# Nanobody design against a DUF4398 domain-containing protein

The target is a DUF4398 domain-containing protein from unclassified Betaproteobacteria.

Target sequence: MISIFRRLTFIFLISQLTTISAFGQSDIQNRAESALAEARSLNEKARIGGARWIIAEEHLLAAEELVSNQLYSDGLETANKAIHFFTLGLKQKKEPLYEHR

Starting nanobody (both chains are numbered sequentially): QVQLQESGGGLVQAGGSLRLSCAASGILIGRDLLAWYRQTPGKQRERIAIITSSGKTNYVDSVKGRFTISRDDAKNTMYLQMNSLIPEDTAVYYCNLISFLGGEITHFWGRGTQVTVSS

Every structure and binding effect described here comes from computation, and none has been measured.

## Trial 1

Q: The starting nanobody is the first reference, meaning the best design so far. Its N58 in CDR2 grazes target L61. In CDR3, F100 rests on target A62, E65 and L66, while E104 has no steady partner. What does N58R/F100Y/E104D do?

A: Predicted affinity rises, and this variant becomes the reference. Binder R58 forms a salt bridge with target E57, though it also sits near the positive target R52. Y100 keeps the phenylalanine's contacts, and D104 pairs with target K81. Binder S54 gains hydrogen bonds to target E65, while S53 loses its backbone bond there. The new charge pairs plausibly help, but no single change can be credited.

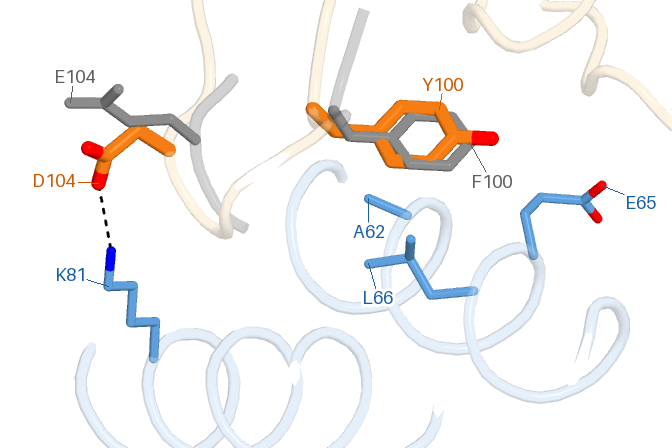
F100Y and E104D are shown with target A62, E65, L66 and K81, with old side chains in gray, new ones in orange and target residues in blue. Dashes in these pictures mark polar contacts in a single prediction; the discussion ignores those that don't recur across predictions.

## Trial 2

Q: Binder L101, in CDR3, only brushes target L66. How does L101G, which removes the side chain, compare?

A: It scores about level with the reference, which keeps L101. Glycine makes no steady target contact, so the leucine's light touch probably contributes little.

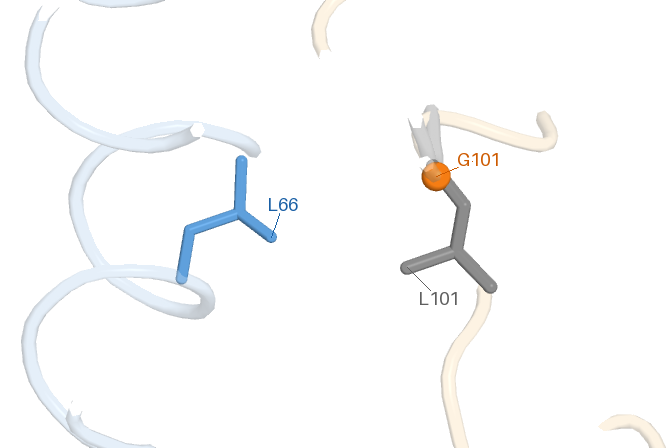
L101G is shown beside target L66.

## Trial 3

Q: Binder R31 in CDR1 grazes target L71. In CDR3, G102 lightly touches target D74 and E77, and H107 hydrogen-bonds to target E58. What follows from R31F/G102Q/H107N?

A: Predicted affinity is far lower, and the reference stands. The variant cannot be placed reliably on the target, so its contacts are unknown. Asparagine may fail to reproduce the histidine's bond, or replacing glycine may restrict the loop, but these effects cannot be separated from that of R31F.

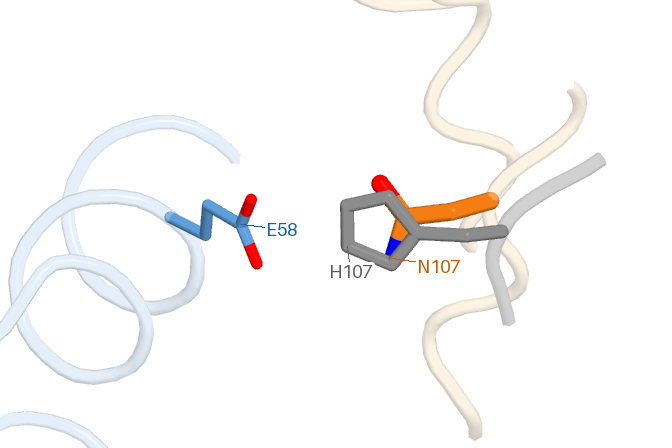
H107N is shown beside target E58.

## Trial 4

Q: Binder I29, in CDR1, has no lasting contact with the target. What happens with I29S?

A: The variant scores below the reference and is set aside. No dependable binding geometry emerges, and target contacts do not explain the loss. The isoleucine may support the loop's own shape in a way that a small, polar serine cannot.

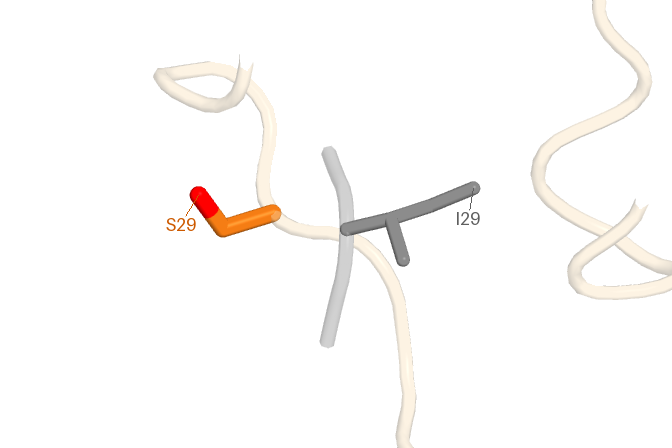
I29S is shown, with no target residue near enough to draw.

## Trial 5

Q: The ring of binder Y100 lies against target A62, E65 and L66. What is the effect of Y100V?

A: The change is predicted to diminish binding, so tyrosine stays. The modelled complex is too uncertain to assign contacts. Valine is hydrophobic but short and branched, and it probably cannot cover the stretch of helix that an aromatic ring spans.

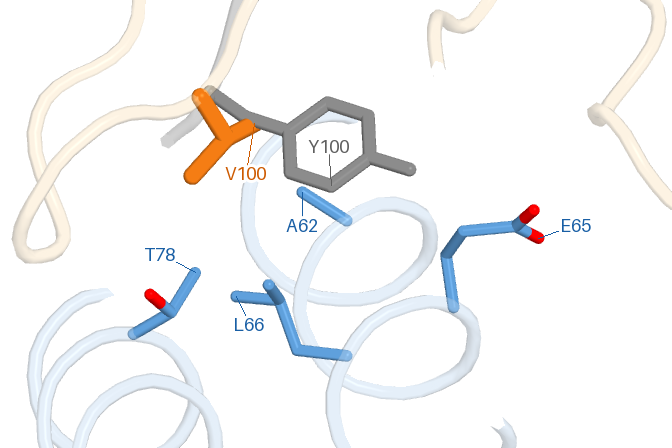
Y100V is shown with target A62, E65, L66 and T78.

## Trial 6

Q: In CDR2, binder I50 sits against target L61, and K56 skims target E64 and E65. In CDR3, I98 presses on target E58. How does I50Y/K56N/I98Q fare?

A: It is far inferior by the score, with no trustworthy placement on the target, and all three changes are dropped. Tyrosine could crowd target L61, asparagine gives up a positive charge beside the glutamates, and glutamine makes a nonpolar contact polar. Any of these could contribute.

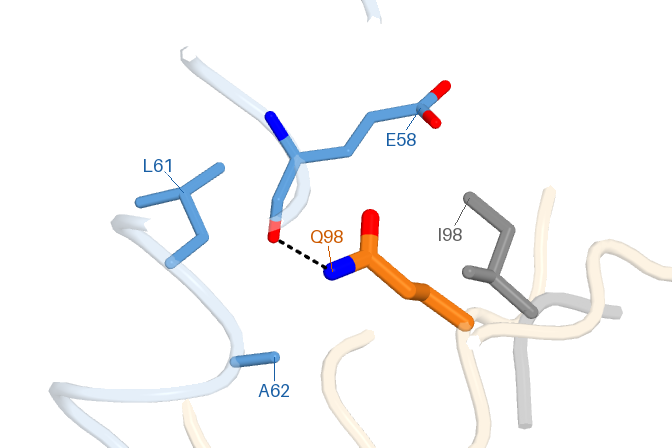
I98Q is shown with target E58, L61 and A62.

## Trial 7

Q: Binder I98 leans on the acidic target residue E58. What does I98R do on its own?

A: Predicted affinity falls sharply, and I98 is retained. The arginine variant has no well-defined bound arrangement. A nearby glutamate does not guarantee a useful salt bridge. This position probably suits a compact hydrophobic group that can lie along the glutamate's nonpolar stem, which would also fit the result for the variant containing I98Q.

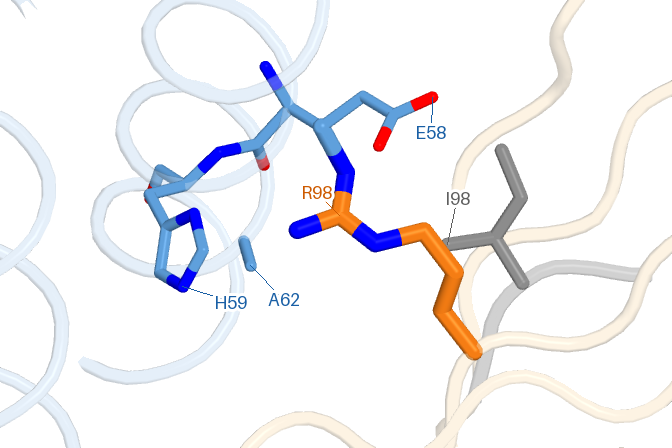
I98R is shown with target E58, H59 and A62.

## Trial 8

Q: Binder I105, in CDR3, nestles against target E58 and H59. How does I105K compare?

A: Predicted affinity is lower, so the reference is unchanged. Where this variant would sit is unclear. Lysine offers a charge opposite to that of target E58, but this apparently does not make up for losing a branched, nonpolar side chain.

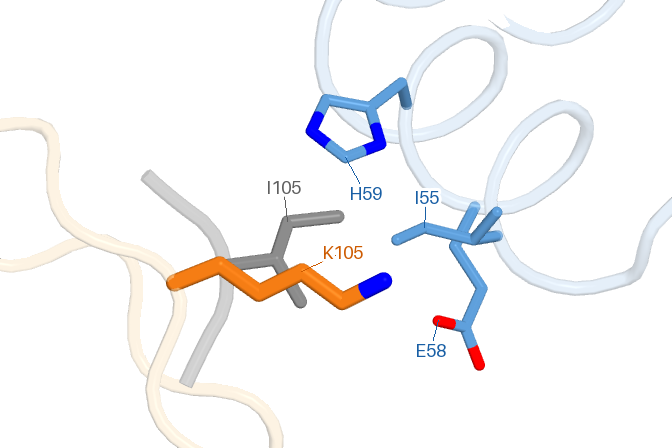
I105K, overlaid on the earlier design's pose, is shown with target I55, E58 and H59.

## Trial 9

Q: Binder Y100 covers target A62, E65 and L66. What comes of Y100N?

A: The variant scores far below the reference and is discarded. Its position on the target is unresolved. Asparagine is both small and polar, a likely mismatch for the alanine and leucine here. The loss is larger than with valine, suggesting that size and hydrophobic character both matter.

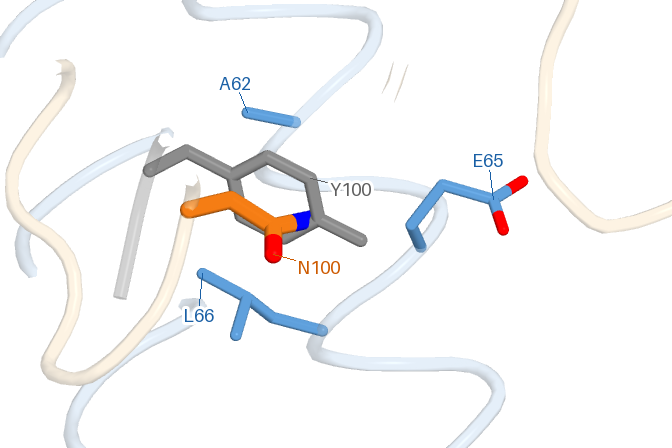
Y100N is shown with target A62, E65 and L66.

## Trial 10

Q: Binder K56 makes only glancing contact with target E64 and E65. What is the effect of K56R?

A: The change is predicted to boost binding and joins the reference. R56 lies against target E64 and forms salt bridges with both E64 and E65. The charge is the same as before, so the gain probably comes from arginine's longer reach and its broad guanidinium group, which can engage neighboring carboxylates.

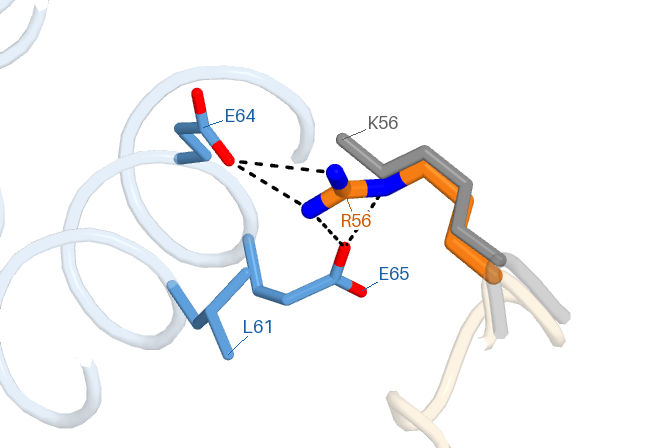
K56R is shown with target L61, E64 and E65.

## Trial 11

Q: Binder I105 contacts target E58 and H59. What happens with its isomer, in I105L?

A: Predicted affinity is higher, and L105 is carried forward. Leucine touches the same target residues, so the list of partners does not explain the gain. It keeps isoleucine's size and hydrophobicity but branches farther from the backbone, which may give a closer fit.

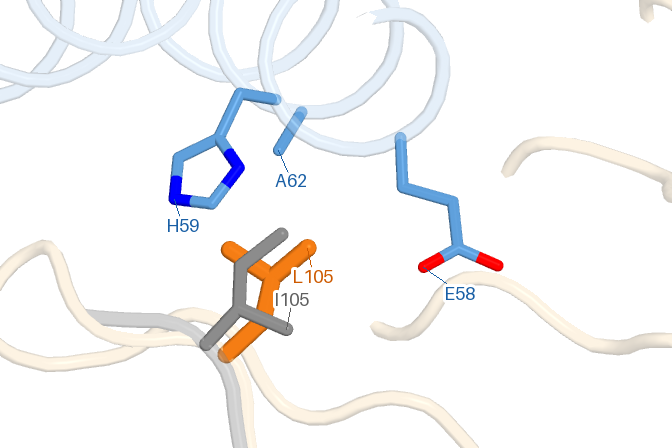
I105L is shown with target E58, H59 and A62.

## Trial 12

Q: Binder T52, in CDR2, rests on target L61 and E65 and hydrogen-bonds to E65. How does T52I fare?

A: It is predicted to diminish binding greatly, and threonine stays. I52 still touches target E65 but has no hydroxyl to bond with it, and the L61 contact disappears. Binder S54 loses its hydrogen bonds to E65, and R56 no longer lies against target E64.

Binder S53 regains its backbone bond to E65 and R31 meets target N69, but these evidently do not compensate. Binder R58 also comes near the like-charged target R52. The threonine probably helps organize the whole CDR2 network around E65.

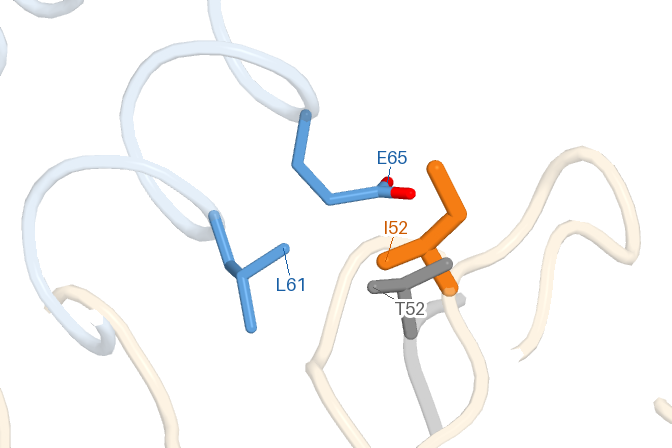
T52I is shown with target L61 and E65.

## Trial 13

Q: In CDR1, binder R31 brushes target L71, and L33 sits on target L61 and A62. In CDR2, S53 hydrogen-bonds to target E65. What does R31Y/L33F/S53D do?

A: Predicted affinity drops steeply, and the reference remains. No credible bound structure is obtained. Aspartate would put a negative charge beside target E65, and phenylalanine may be too bulky for the leucine's space. Both explanations are tentative, since neither change is tested alone and R31Y may also contribute.

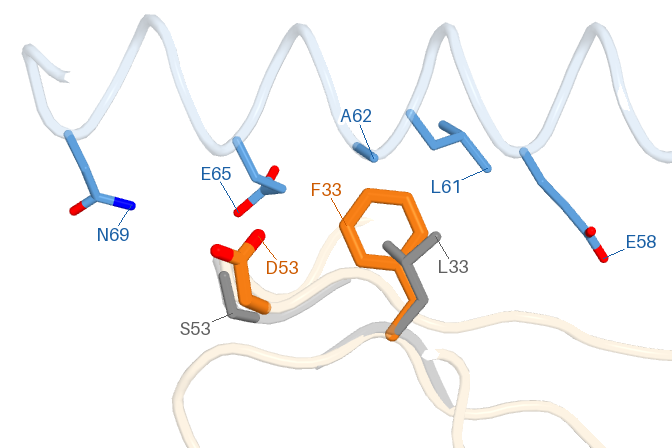
L33F and S53D, overlaid on the earlier design's pose, are shown with target E58, L61, A62, E65 and N69.

## Trial 14

Q: In the current reference, binder Y100 lies on target A62 and L66. What follows from Y100H?

A: The variant is inferior by the score, so Y100 is kept. Histidine holds on to target L66 but trades A62 for D74. Binder T52 loses its hydrogen bond to target E65, while binder R58 gains a salt bridge with target E57. As with valine and asparagine, the likely problem is poorer coverage of the A62 and L66 patch, here by a smaller, more polar ring.

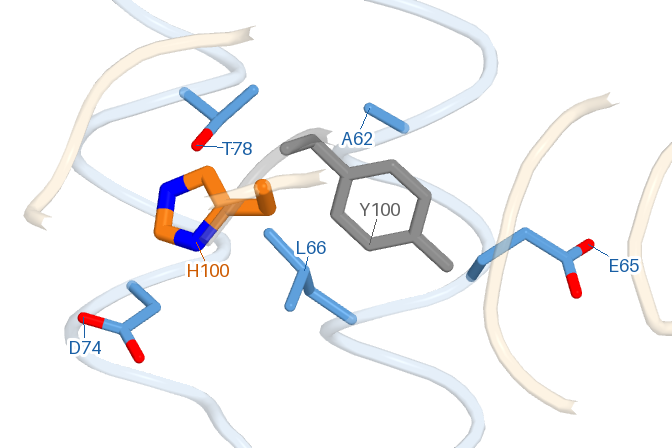
Y100H is shown with target A62, E65, L66, D74 and T78.

## Trial 15

Q: Binder L105 fits against target E58 and H59. How does L105Y compare?

A: It scores far below the reference, which keeps leucine. The prediction does not settle on a reliable complex, and the tyrosine may simply be too large. Taken with the lysine, isoleucine and leucine results, this suggests a site suited to a medium-sized aliphatic side chain.

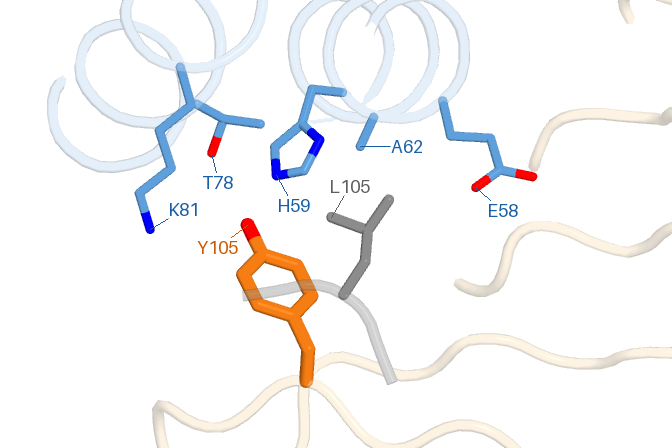
L105Y, overlaid on the earlier design's pose, is shown with target E58, H59, A62, T78 and K81.

## Trial 16

Q: Binder L28, in CDR1, has no steady partner on the target. What is the effect of L28T?

A: Predicted affinity rises, and T28 enters the reference. Threonine makes no steady target contact either, but binder L33 now rests against target E58. A small shift in CDR1 could be responsible, although the contacts do not establish the cause.

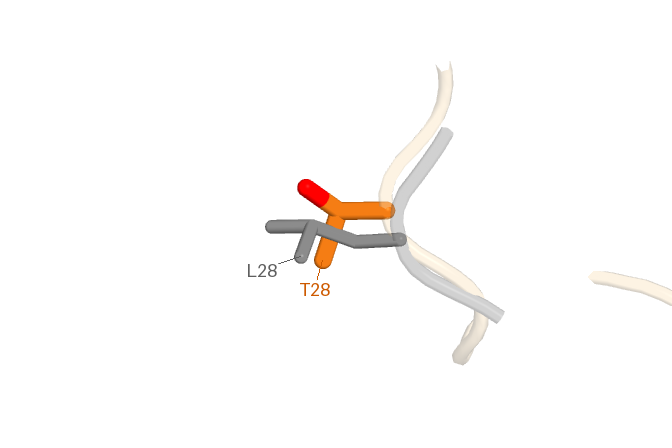
L28T is shown, with no target residue close enough to include.

## Trial 17

Q: Binder D32, also in CDR1, makes no persistent contact with the target. What happens with D32N?

A: Predicted affinity is lower, and D32 stays. Asparagine likewise finds no steady partner, and neighboring L33 loses its contact with target E58. Removing a negative charge might seem helpful against an acidic surface, but the aspartate may help hold the loop in a shape that positions L33.

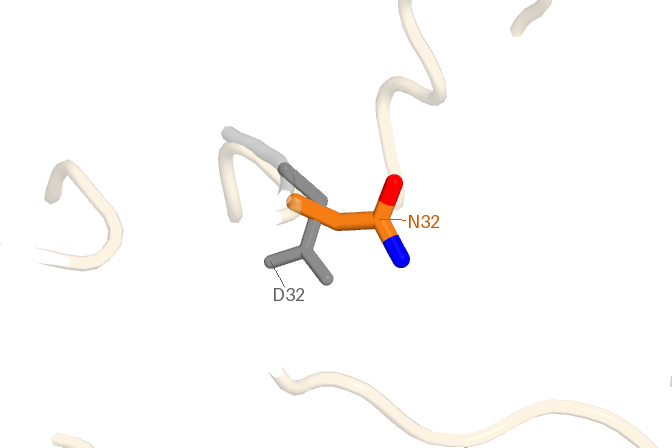
D32N is shown, with no target residue within drawing range.

## The final design

The best design overall is the reference from trial 16, carrying L28T/K56R/N58R/F100Y/E104D/I105L. It scores far above the starting nanobody, and its interface is predicted with confidence.

Final sequence: QVQLQESGGGLVQAGGSLRLSCAASGITIGRDLLAWYRQTPGKQRERIAIITSSGRTRYVDSVKGRFTISRDDAKNTMYLQMNSLIPEDTAVYYCNLISYLGGDLTHFWGRGTQVTVSS

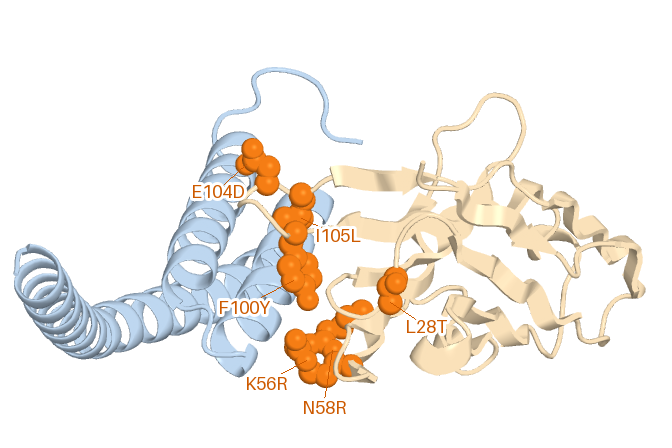
The whole final complex is shown with the target in pale blue, the binder in pale orange and the side chains that differ from the start as orange spheres.

## What this target wants from a binder

The predictions favor nonpolar side chains of the right size along the target's glutamate-rich helix. Binder L33 and I50 cover target L61, while L33, I98 and L105 lie against target E58, with L105 also reaching H59. Position 100 does best with a large aromatic ring over target A62, E65 and L66.

Around this core, they favor hydrogen-bond donors and well-placed charges. Binder T52, S53 and S54 offer hydroxyls to target E65, and R56 bridges E64 and E65. Target E58 takes hydrogen bonds from binder H107 and framework Y37, while framework R47 pairs with both E57 and E58. Target K81 is held by the backbone of binder G103 and by D104, although that aspartate also sits near the like-charged target E77. Binder R58 has a less certain role, as its salt bridge is absent from the final model.

The predictions argue against a positive charge at binder 98 or 105, a bulky ring at 105, a smaller side chain at 100 and a purely nonpolar replacement for T52. CDR1 also deserves care even where it does not touch the target: the favored combination there is threonine at 28, with I29 and D32 left in place.